# An antibody Fv against the potassium binding protein Kbp

Kbp is a small bacterial potassium binding protein, here from Pseudomonadota. The site the antibody covers combines helices and loops, with aromatic side chains lying near charged ones.

Target sequence: MGLLSFIKGVGEKVFGSSEAQAAPADQLKKEAEKHGLDVSGVDVKVDGDKVTVTGKALSQEEAEKIILAMGNTMGVSQIDNQLAVTKEAEASNFYTVKKGDTLWKIAEHEYGAAHGKDYNKIFEANKPMLSHPDKIYPGQVLRIPRSPAPKPPRPEATTGGGARRPVRGDDN

Starting Fv: VH: QVQLVQSGAEVKKPGASVKVSCKAFGYTFTGHLMHWVRQAPGQGLEWVGWIDTKDGDTRYAQKFQGRVTMTRDTSISTAYMELSRLRSDDTAVYYCARQVYIDLALYLDYWGQGTMVTVSS VL: DIQMTQSPSSVSASVGDRVTIACQASQSAGDQVNWYQQRPGKAPQLLIYKASTLQSGVPSRFSGSGSGTDFTLTINSLQPEDFATYYCQQMVNQPRTFGGGTKLEIK

Computed backbone of the complex, before any changes:
């Protein structure tokens, strides 16, 4: 896990937050819960504009969403993510939205010029905190799923018609 | 059937404010962004901004930042656009338009009939 | 901002003609370009979204094509009701800019 930076003067206004100071720990947890995220195993410590998150999350995706739900609140400049994740998974990249960005342009930047159409992957990766693909704002931090590396192409049979290969191990 | 019905024409003096309404029928009002687009006489279409009717979040074109305020009242399925410190070059027809996000596409499928705002000294 | 440049600004044509209207984006818009028809004194109406998909109820004589920076609206076998102003719009960036319009007039 590790440190993730946020724009302190930007984000959701939460009770007890200001441009200079993060909300209290219980309010940050409520913000994550508001989005349907499971924080029952999560502990939060707030020190001014810096937040430390410890405990346990069921998946890498859930851990990252919890961190973003808390970090994209007014007054947070940094979260130290110390969540333990039960199943290993590749961490996402993170992107801070710039003025004039759309998810389409972010997808082009992060996945390549031909990949603007993959903006839906970014949208889905940030649900439910992101309720619409156009509702990003400058300074918001988004999780960017790593582009699935193309699986190596399976060698095609060199004969016409190709050999059939089972995709599943089922035998009926 | 989806329909957007806007308030009537307004005549204003420079420096005043105007508030245009857009009442939605035939769909879930809070399920779609509402855009505002204007058209000066004999001119093309100019995007003003949008409001998320669910939570009141807004985005404005930079040209209008600081002069436009978009609001809504979900109890009567109505969006509003208020433009302040009016100038003669704000004379235009103002349209509301519903945004759709379907099949990885974003588009404005239904438009209100338009509200003429005339600013004259 | 992405500028949308339409050409021509106006065109005269006869019923039955084929008309092509071009729209060029100053930056790539992918396939996220929409076309609207505006009849005199009326609100705009959506014709085409995602560059080439016809909106429900739009006659098949309308078609759209293009990707990246170059987009085209084509009207085959022009009808009297098609004499209107046509606008393209990009949806990849904010502000959601429109082209300057193409007025289609009876020759």
């Amino acid at each position: 896990m590790g440190l993730l930076s946020f724009i302190k003067g930007v984000g959701e206004k939460v009770f007890g937050s200001s441009e200079a100071q993060a909300a209290p720990a219980d309010q940050l947890k409520k913000e994550a819960e508001k989005h349907g995220l499971d924080v029952s195993g999560v502990d939060v410590k707030v020190d001014g504009d810096k937040v430390t998150v410890t405990g346990k999350a069921l998946s890498q995706e859930e851990a990252e969403k919890i961190i973003l739900a808390m970090g994209n609140t007014m007054g947070v400049s940094q979260i130290d993510n110390q969540l333990a994740v039960t199943k290993e998974a590749e961490a996402s990249n993170f992107y801070t939205v710039k003025k004039g960005d759309t998810l389409w342009k972010i997808a082009e930047h992060e996945y390549g010029a031909a990949h603007g159409k993959d903006y839906n992957k970014i949208f889905e990766a940030n649900k439910p905190m992101l309720s619409h693909p156009d509702k990003i704002y400058p300074g918001q931090v988004l999780r960017i799923p790593r582009s699935p590396a193309p699986k190596p192409p399976r060698p095609e049979a060199t004969t016409g018609g190709g050999a059939r290969r089972p995709v599943r191990g089922d035998d009926n | 059937q989806v329909q957007l019905v806007q308030s009537g024409a307004e005549v204003k003096k420079p420096g005043a404010s105007v508030k245009v309404s857009c009442k939605a029928f035939g769909y879930t009002f809070t399920g779609h962004l509402m855009h505002w687009v204007r058209q000066a006489p004999g001119q093309g279409l100019e995007w003003v901004g949008w409001i998320d009717t669910k939570d009141g979040d807004t985005r404005y074109a930079q040209k209008f930042q600081g002069r436009v305020t978009m609001t809504r009242d979900t109890s009567i399925s109505t969006a509003y656009m208020e433009l302040s410190r009016l100038r003669s070059d704000d004379t235009a027809v103002y349209y509301c338009a519903r945004q759709v996000y379907i099949d990885l596409a974003l588009y404005l499928d239904y438009w209100g009939q338009g509200t003429m705002v005339t600013v004259s000294s | 901002d992405i500028q949308m440049t339409q050409s021509p600004s106006s065109v005269s044509a006869s019923v039955g003609d084929r008309v092509t209207i071009a729209c060029q984006a100053s930056q790539s818009a992918g396939d996220q370009v929409n076309w609207y028809q505006q009849r005199p004194g009326k609100a705009p109406q959506l014709l085409i979204y995602k560059a080439s998909t016809l909106q429900s109820g739009v006659p098949s004589r309308f078609s759209g094509s293009g990707s990246g920076t170059d987009f085209t609206l084509t009207i085959n076998s022009l009808q009297p009701e098609d004499f209107a102003t046509y606008y393209c719009q990009q949806m990849v960036n904010q502000p959601r800019t429109f082209g300057g319009g193409t007025k289609l007039e009876i020759k």

All complexes here are models, and the binding outcomes are predicted from them rather than measured. Numbering is sequential along each chain, and antibody residues are marked heavy-chain or light-chain.

At the start, heavy-chain W50, D52, D55 and D57 gather around target K135. Light-chain R96 forms a salt bridge with target D134, and heavy-chain L33 rests against target H132. Heavy-chain Y101 and L104 reach target Y119 and N120, while light-chain Q32 and V92 lie against target W104.

## The CDR3 loops and neighboring positions

The first trial makes light-chain Q94→F, in CDR-L3. Relative to the start, it is predicted to bind better, and it becomes the current lead. The glutamine only grazes target T102 and D134. The phenylalanine lies against both and against target G100, with which it also shares a backbone hydrogen bond. The ring probably fills space that the flexible amide leaves open.

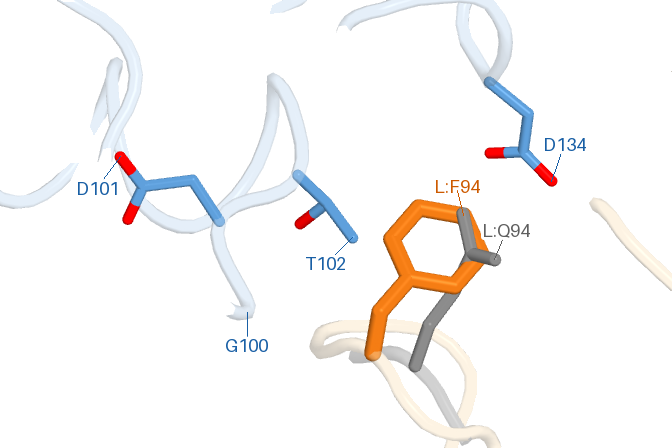
Light-chain Q94→F, with the old side chain gray, the new one orange, and target G100, D101, T102 and D134 blue. In every panel, a dashed line is a polar contact in that particular model; some don't hold up in repeat predictions, and the text doesn't count them.

Upon heavy-chain Q99→D, in CDR-H3, the complex is predicted to form more readily, and the change is kept. In the current lead the glutamine hydrogen-bonds to target D134, whereas the aspartate, in a shifted pose, touches and hydrogen-bonds to target H132. Engaging the histidine seems to outweigh placing a negative charge near target D134.

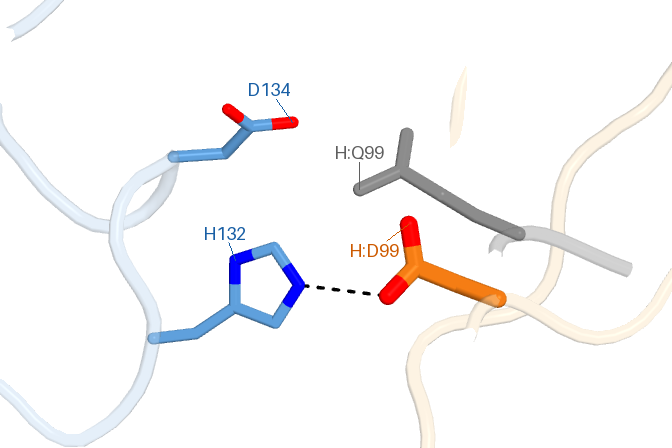
Heavy-chain Q99→D beside target H132 and D134.

The heavy-chain L104→G variant is expected to bind more strongly, and it becomes the current lead. This CDR-H3 position keeps its backbone hydrogen bond to target Y119 but gives up the leucine's packing against target N120. The contacts alone do not explain the gain, though glycine may let the loop settle with less strain.

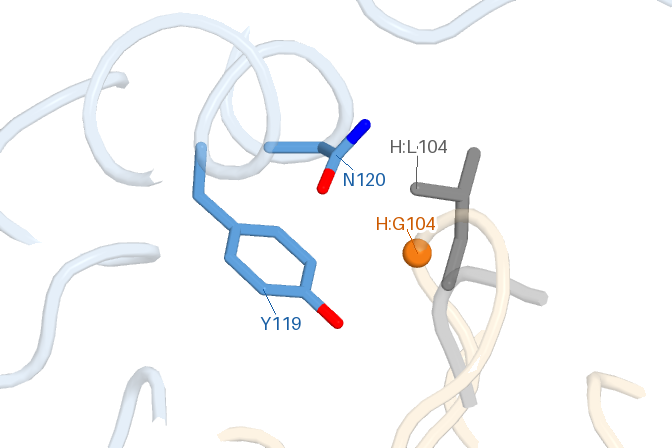
Heavy-chain L104→G near target Y119 and N120.

With heavy-chain T53→P, computed affinity is about level with the current lead, which stays as it is. The pose moves, but neither residue makes lasting contact with the target from this CDR-H2 position.

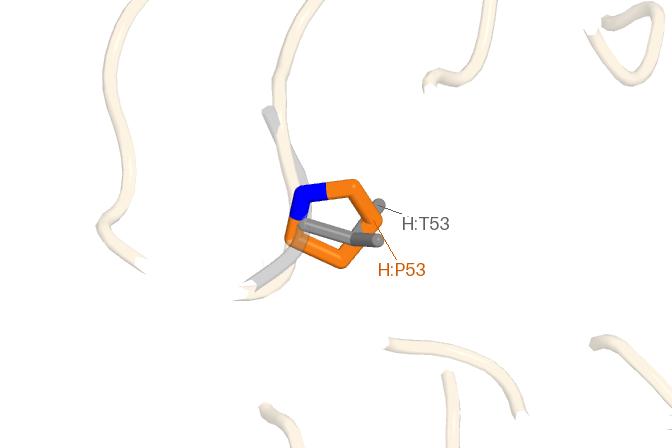
Heavy-chain T53→P, with no target residue near enough to draw.

Together, heavy-chain L33→S and Y101→W appear in the model to impair binding severely, and both are dropped. Beforehand, the CDR-H1 leucine rests on target H132, while the CDR-H3 tyrosine lies against target Y119, F123 and P133 and hydrogen-bonds to N120. The variant cannot be placed reliably, so its contacts are unknown. Serine may be too small or tryptophan too large, but the trial cannot separate them.

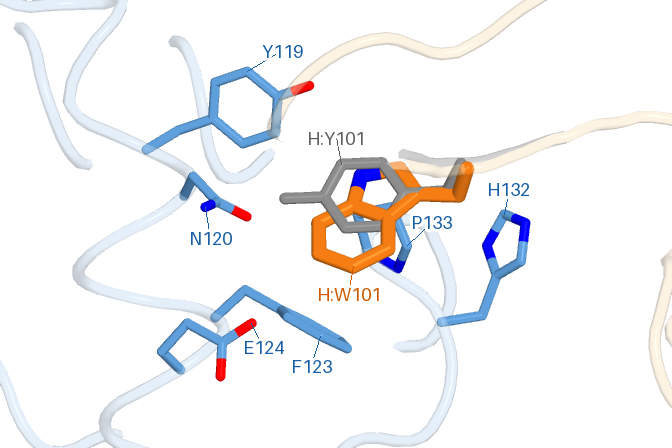
Heavy-chain Y101→W among target Y119, N120, F123, E124, H132 and P133.

The light-chain N93→H variant is predicted to keep roughly the affinity of the current lead, and it is not adopted. The CDR-L3 asparagine only brushes target G100, T102 and K105. Histidine settles against that lysine, apparently to little benefit.

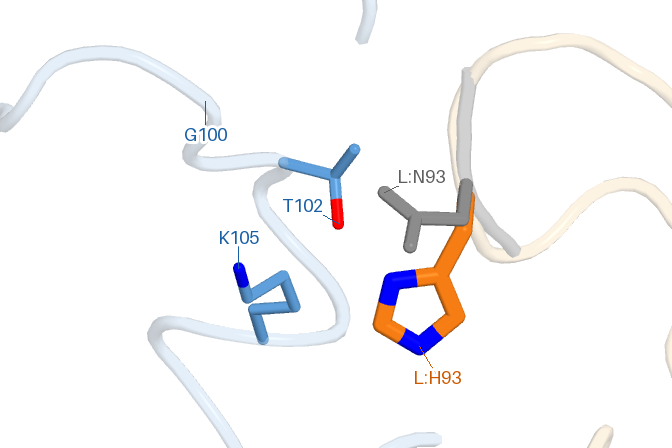
Light-chain N93→H near target G100, T102 and K105.

Relative to the current lead, heavy-chain L106→I is expected to bind about the same, so leucine stays. It touches target P133 from CDR-H3, and isoleucine reaches target H132 as well. Either aliphatic shape seems adequate here.

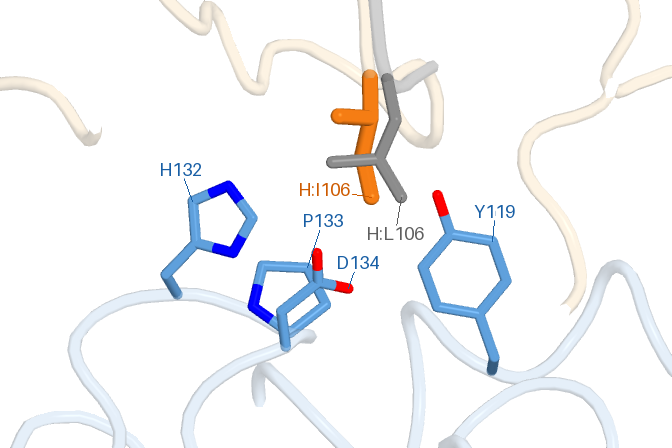
Heavy-chain L106→I with target Y119, H132, P133 and D134.

## The target's charged loop and aromatic patches

Upon heavy-chain D52→T, the modeled complex forms less readily, and aspartate is retained. Threonine still touches target K135 from CDR-H2 but cannot make the salt bridge, and heavy-chain W50 loses a hydrogen bond to target D134. The charge likely matters even with other aspartates nearby.

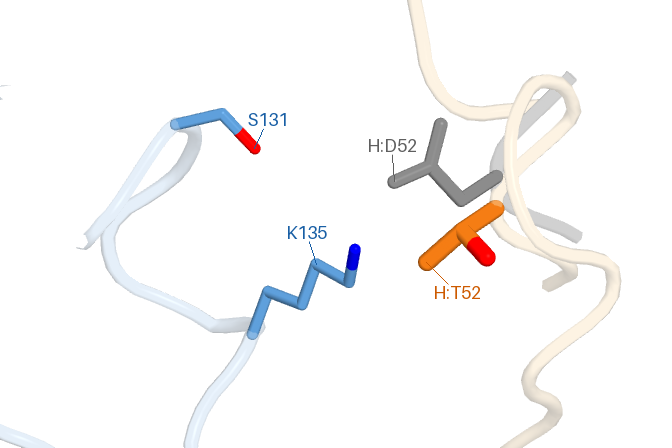
Heavy-chain D52→T beside target S131 and K135.

The variant with heavy-chain G104→I and light-chain V92→Y is predicted to bind far less strongly and is set aside. Isoleucine keeps the backbone hydrogen bond to target Y119 and restores packing against N120, much like the earlier leucine. Tyrosine stays on target W104 but trades valine's backbone hydrogen bond to target T102 for a hydrogen bond to E108. The pose shifts, and heavy-chain Y101 loses its packing with target Y119. Added bulk at either position could be responsible.

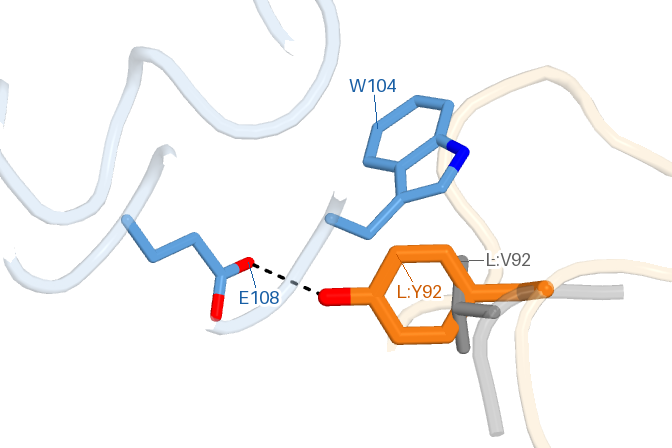
Light-chain V92→Y with target W104 and E108.

With light-chain F94→Y, computed affinity declines, so phenylalanine stays. Both rings lie against target T102 and D134, and the added hydroxyl hydrogen-bonds to that aspartate. Heavy-chain W50 meanwhile loses its own bond to it. The new hydrogen bond may not repay the cost of stripping water from the hydroxyl and shifting the pose.

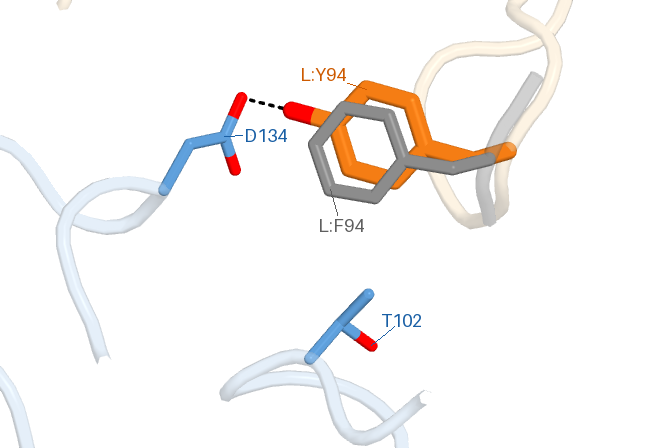
Light-chain F94→Y beside target T102 and D134.

Heavy-chain Y101→L appears to weaken predicted binding and is not kept. Leucine still touches target F123 and P133, but the packing with target Y119 and the hydrogen bond to N120 are gone. This patch seems to reward tyrosine's reach and polar tip as well as its hydrophobic surface.

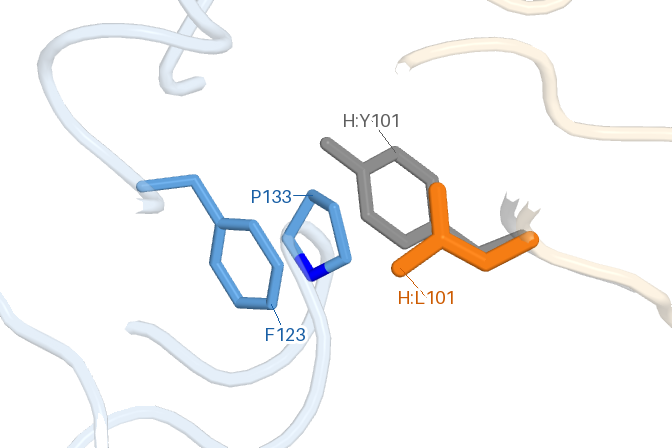
Heavy-chain Y101→L near target F123 and P133, with the old binder laid onto the new pose.

The heavy-chain W50→P variant is expected to hold about the same affinity, and the current lead is unchanged. The CDR-H2 tryptophan covers target D134 and K135 and hydrogen-bonds to the former, while proline makes no lasting contact. The contacts do not explain this tolerance, which cautions against blaming other declines on that lost hydrogen bond alone.

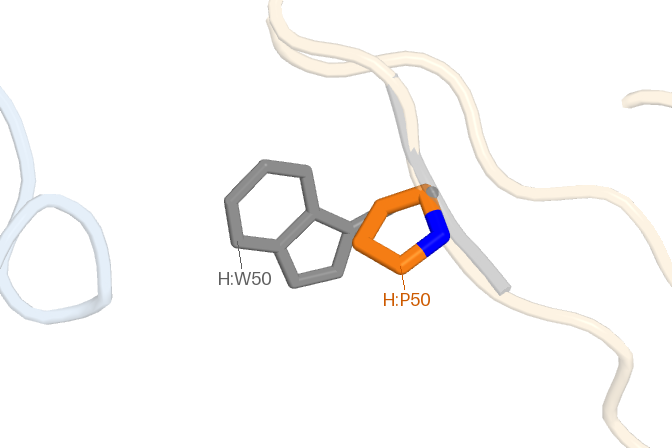
Heavy-chain W50→P, with the old binder laid onto the new pose and no target residue near enough to draw.

Relative to the current lead, heavy-chain D57→E with heavy-chain A105→L is predicted to bind worse, and neither is kept. In CDR-H2, glutamate preserves the packing and salt bridge with target K135. In CDR-H3, leucine only skims target Y119, as alanine does. The pose shifts with these larger side chains, but their contacts reveal no cause for the decline.

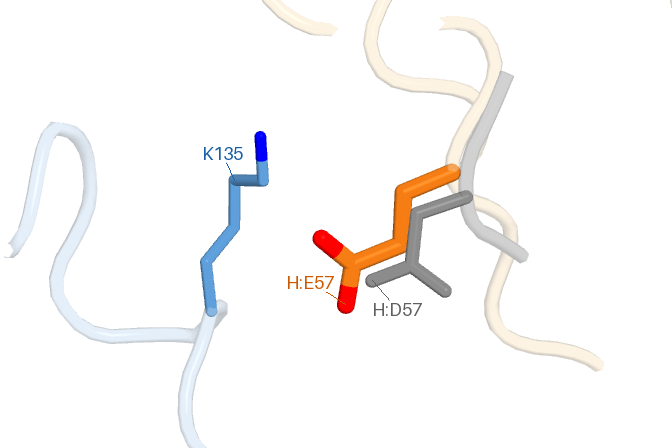
Heavy-chain D57→E beside target K135.

Upon heavy-chain L33→K, the complex is predicted to form much less readily, so leucine remains. Lysine keeps the packing against target H132 and adds both a hydrogen bond to it and a salt bridge to target D134, while heavy-chain W50 loses its hydrogen bond there. The new contacts look attractive, but confining a charge where leucine sat plausibly costs more than they return.

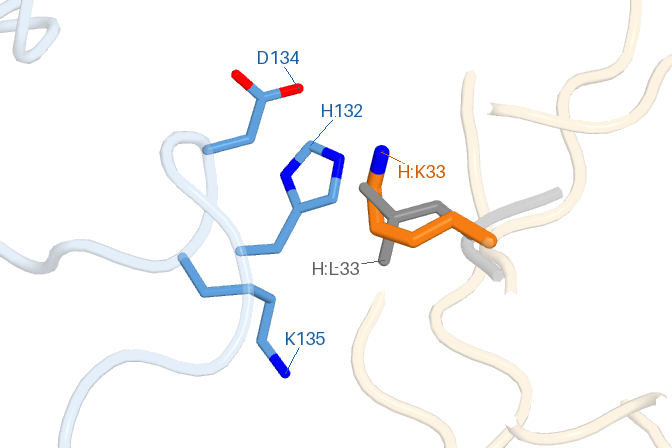
Heavy-chain L33→K with target H132, D134 and K135.

## CDR-L3 and the heavy-chain loops beside it

The variant with light-chain V92→L and R96→K is expected to bind more strongly, and it becomes the current lead. Leucine stays against target W104 without valine's backbone hydrogen bond to target T102, and lysine preserves arginine's salt bridge to target D134. In the shifted pose, light-chain D31 meets target W104 and light-chain Q32 meets target Y119. Heavy-chain D99 no longer sits close to target D134, although heavy-chain D103 now approaches the like charge of target E124. Broader coverage of the aromatics may explain the gain, but neither change can be credited alone.

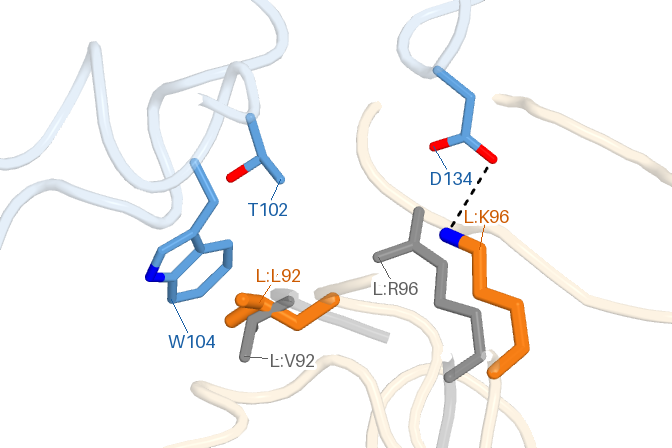
Light-chain V92→L and R96→K with target T102, W104 and D134.

With heavy-chain D99→L and light-chain L92→I, computed affinity falls below the current lead, and both are dropped. The new heavy-chain leucine scarcely reaches target H132, losing the aspartate's hydrogen bond and packing, and heavy-chain W50 comes away from target D134. Isoleucine keeps contact with target W104 and recovers the backbone bond to T102. The lost histidine contact is a plausible cause, though the trial does not isolate it.

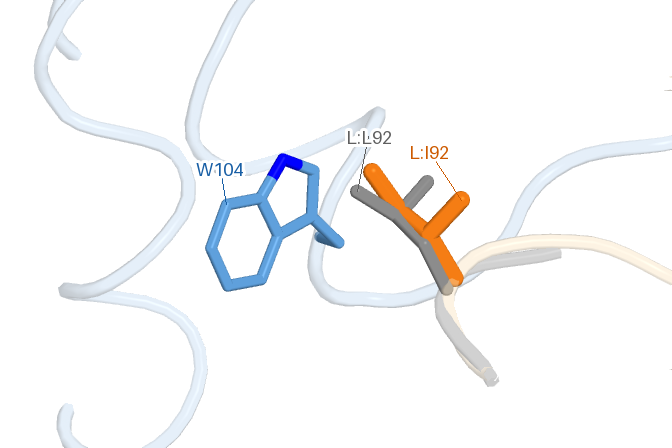
Light-chain L92→I beside target W104, with the old binder laid onto the new pose.

Heavy-chain T53→P, now made on the current lead, appears to have little effect on predicted binding and is left out. Again, neither residue holds contact with the target. Elsewhere, heavy-chain R59 gains a hydrogen bond to the backbone of target I136 while heavy-chain D57 loses its salt bridge to target K135, and these may offset each other.

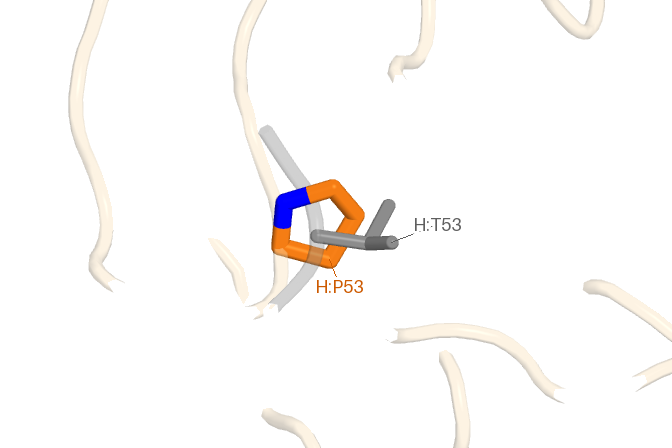
Heavy-chain T53→P, with no target residue within drawing distance.

## The interface as a whole

The best design in the series carries heavy-chain Q99→D and L104→G with light-chain V92→L, Q94→F and R96→K. It is predicted to bind far better than the start, and its interface is modeled with confidence.

Final Fv: VH: QVQLVQSGAEVKKPGASVKVSCKAFGYTFTGHLMHWVRQAPGQGLEWVGWIDTKDGDTRYAQKFQGRVTMTRDTSISTAYMELSRLRSDDTAVYYCARDVYIDGALYLDYWGQGTMVTVSS VL: DIQMTQSPSSVSASVGDRVTIACQASQSAGDQVNWYQQRPGKAPQLLIYKASTLQSGVPSRFSGSGSGTDFTLTINSLQPEDFATYYCQQMLNFPKTFGGGTKLEIK

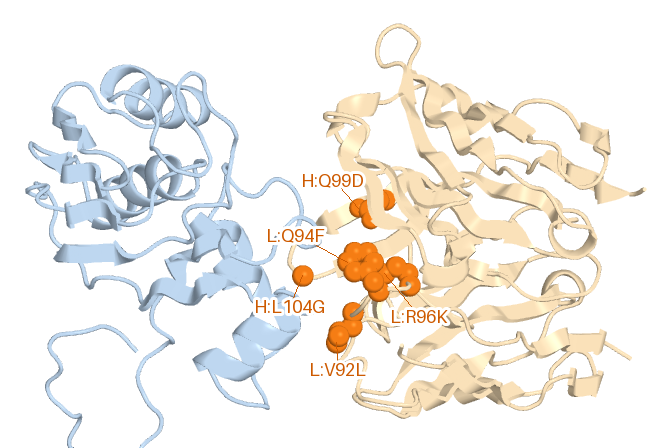
The final complex, with the target pale blue, the binder pale orange and side chains that differ from the start as orange spheres.

Along the target loop from H132 to K135, the predictions favor matched polar partners flanked by nonpolar packing. Heavy-chain D52, D55 and D57 surround target K135, light-chain K96 pairs with target D134, and heavy-chain D99 hydrogen-bonds to target H132. Beside them, heavy-chain 33 does better as leucine than lysine, and light-chain 94 better as phenylalanine than glutamine or tyrosine.

Around target Y119 and F123, the models favor tyrosine at heavy-chain 101 and glycine at heavy-chain 104, where the backbone supplies the contact. Against target W104, the best design places an aliphatic side chain at light-chain 92, supported by light-chain D31 and Q32. Heavy-chain 50, 53 and 106 and light-chain 93 tolerate the changes tried without a clear gain.

The predictions argue against removing the charge at heavy-chain 52, adding a positive one at heavy-chain 33, or replacing the tyrosine at heavy-chain 101 with leucine. Extra bulk at heavy-chain 57, 104 or 105, a ring at light-chain 92 and leucine at heavy-chain 99 are also suspect, though those changes all come in pairs. An added hydrogen bond or salt bridge does not by itself mean better predicted binding at this site.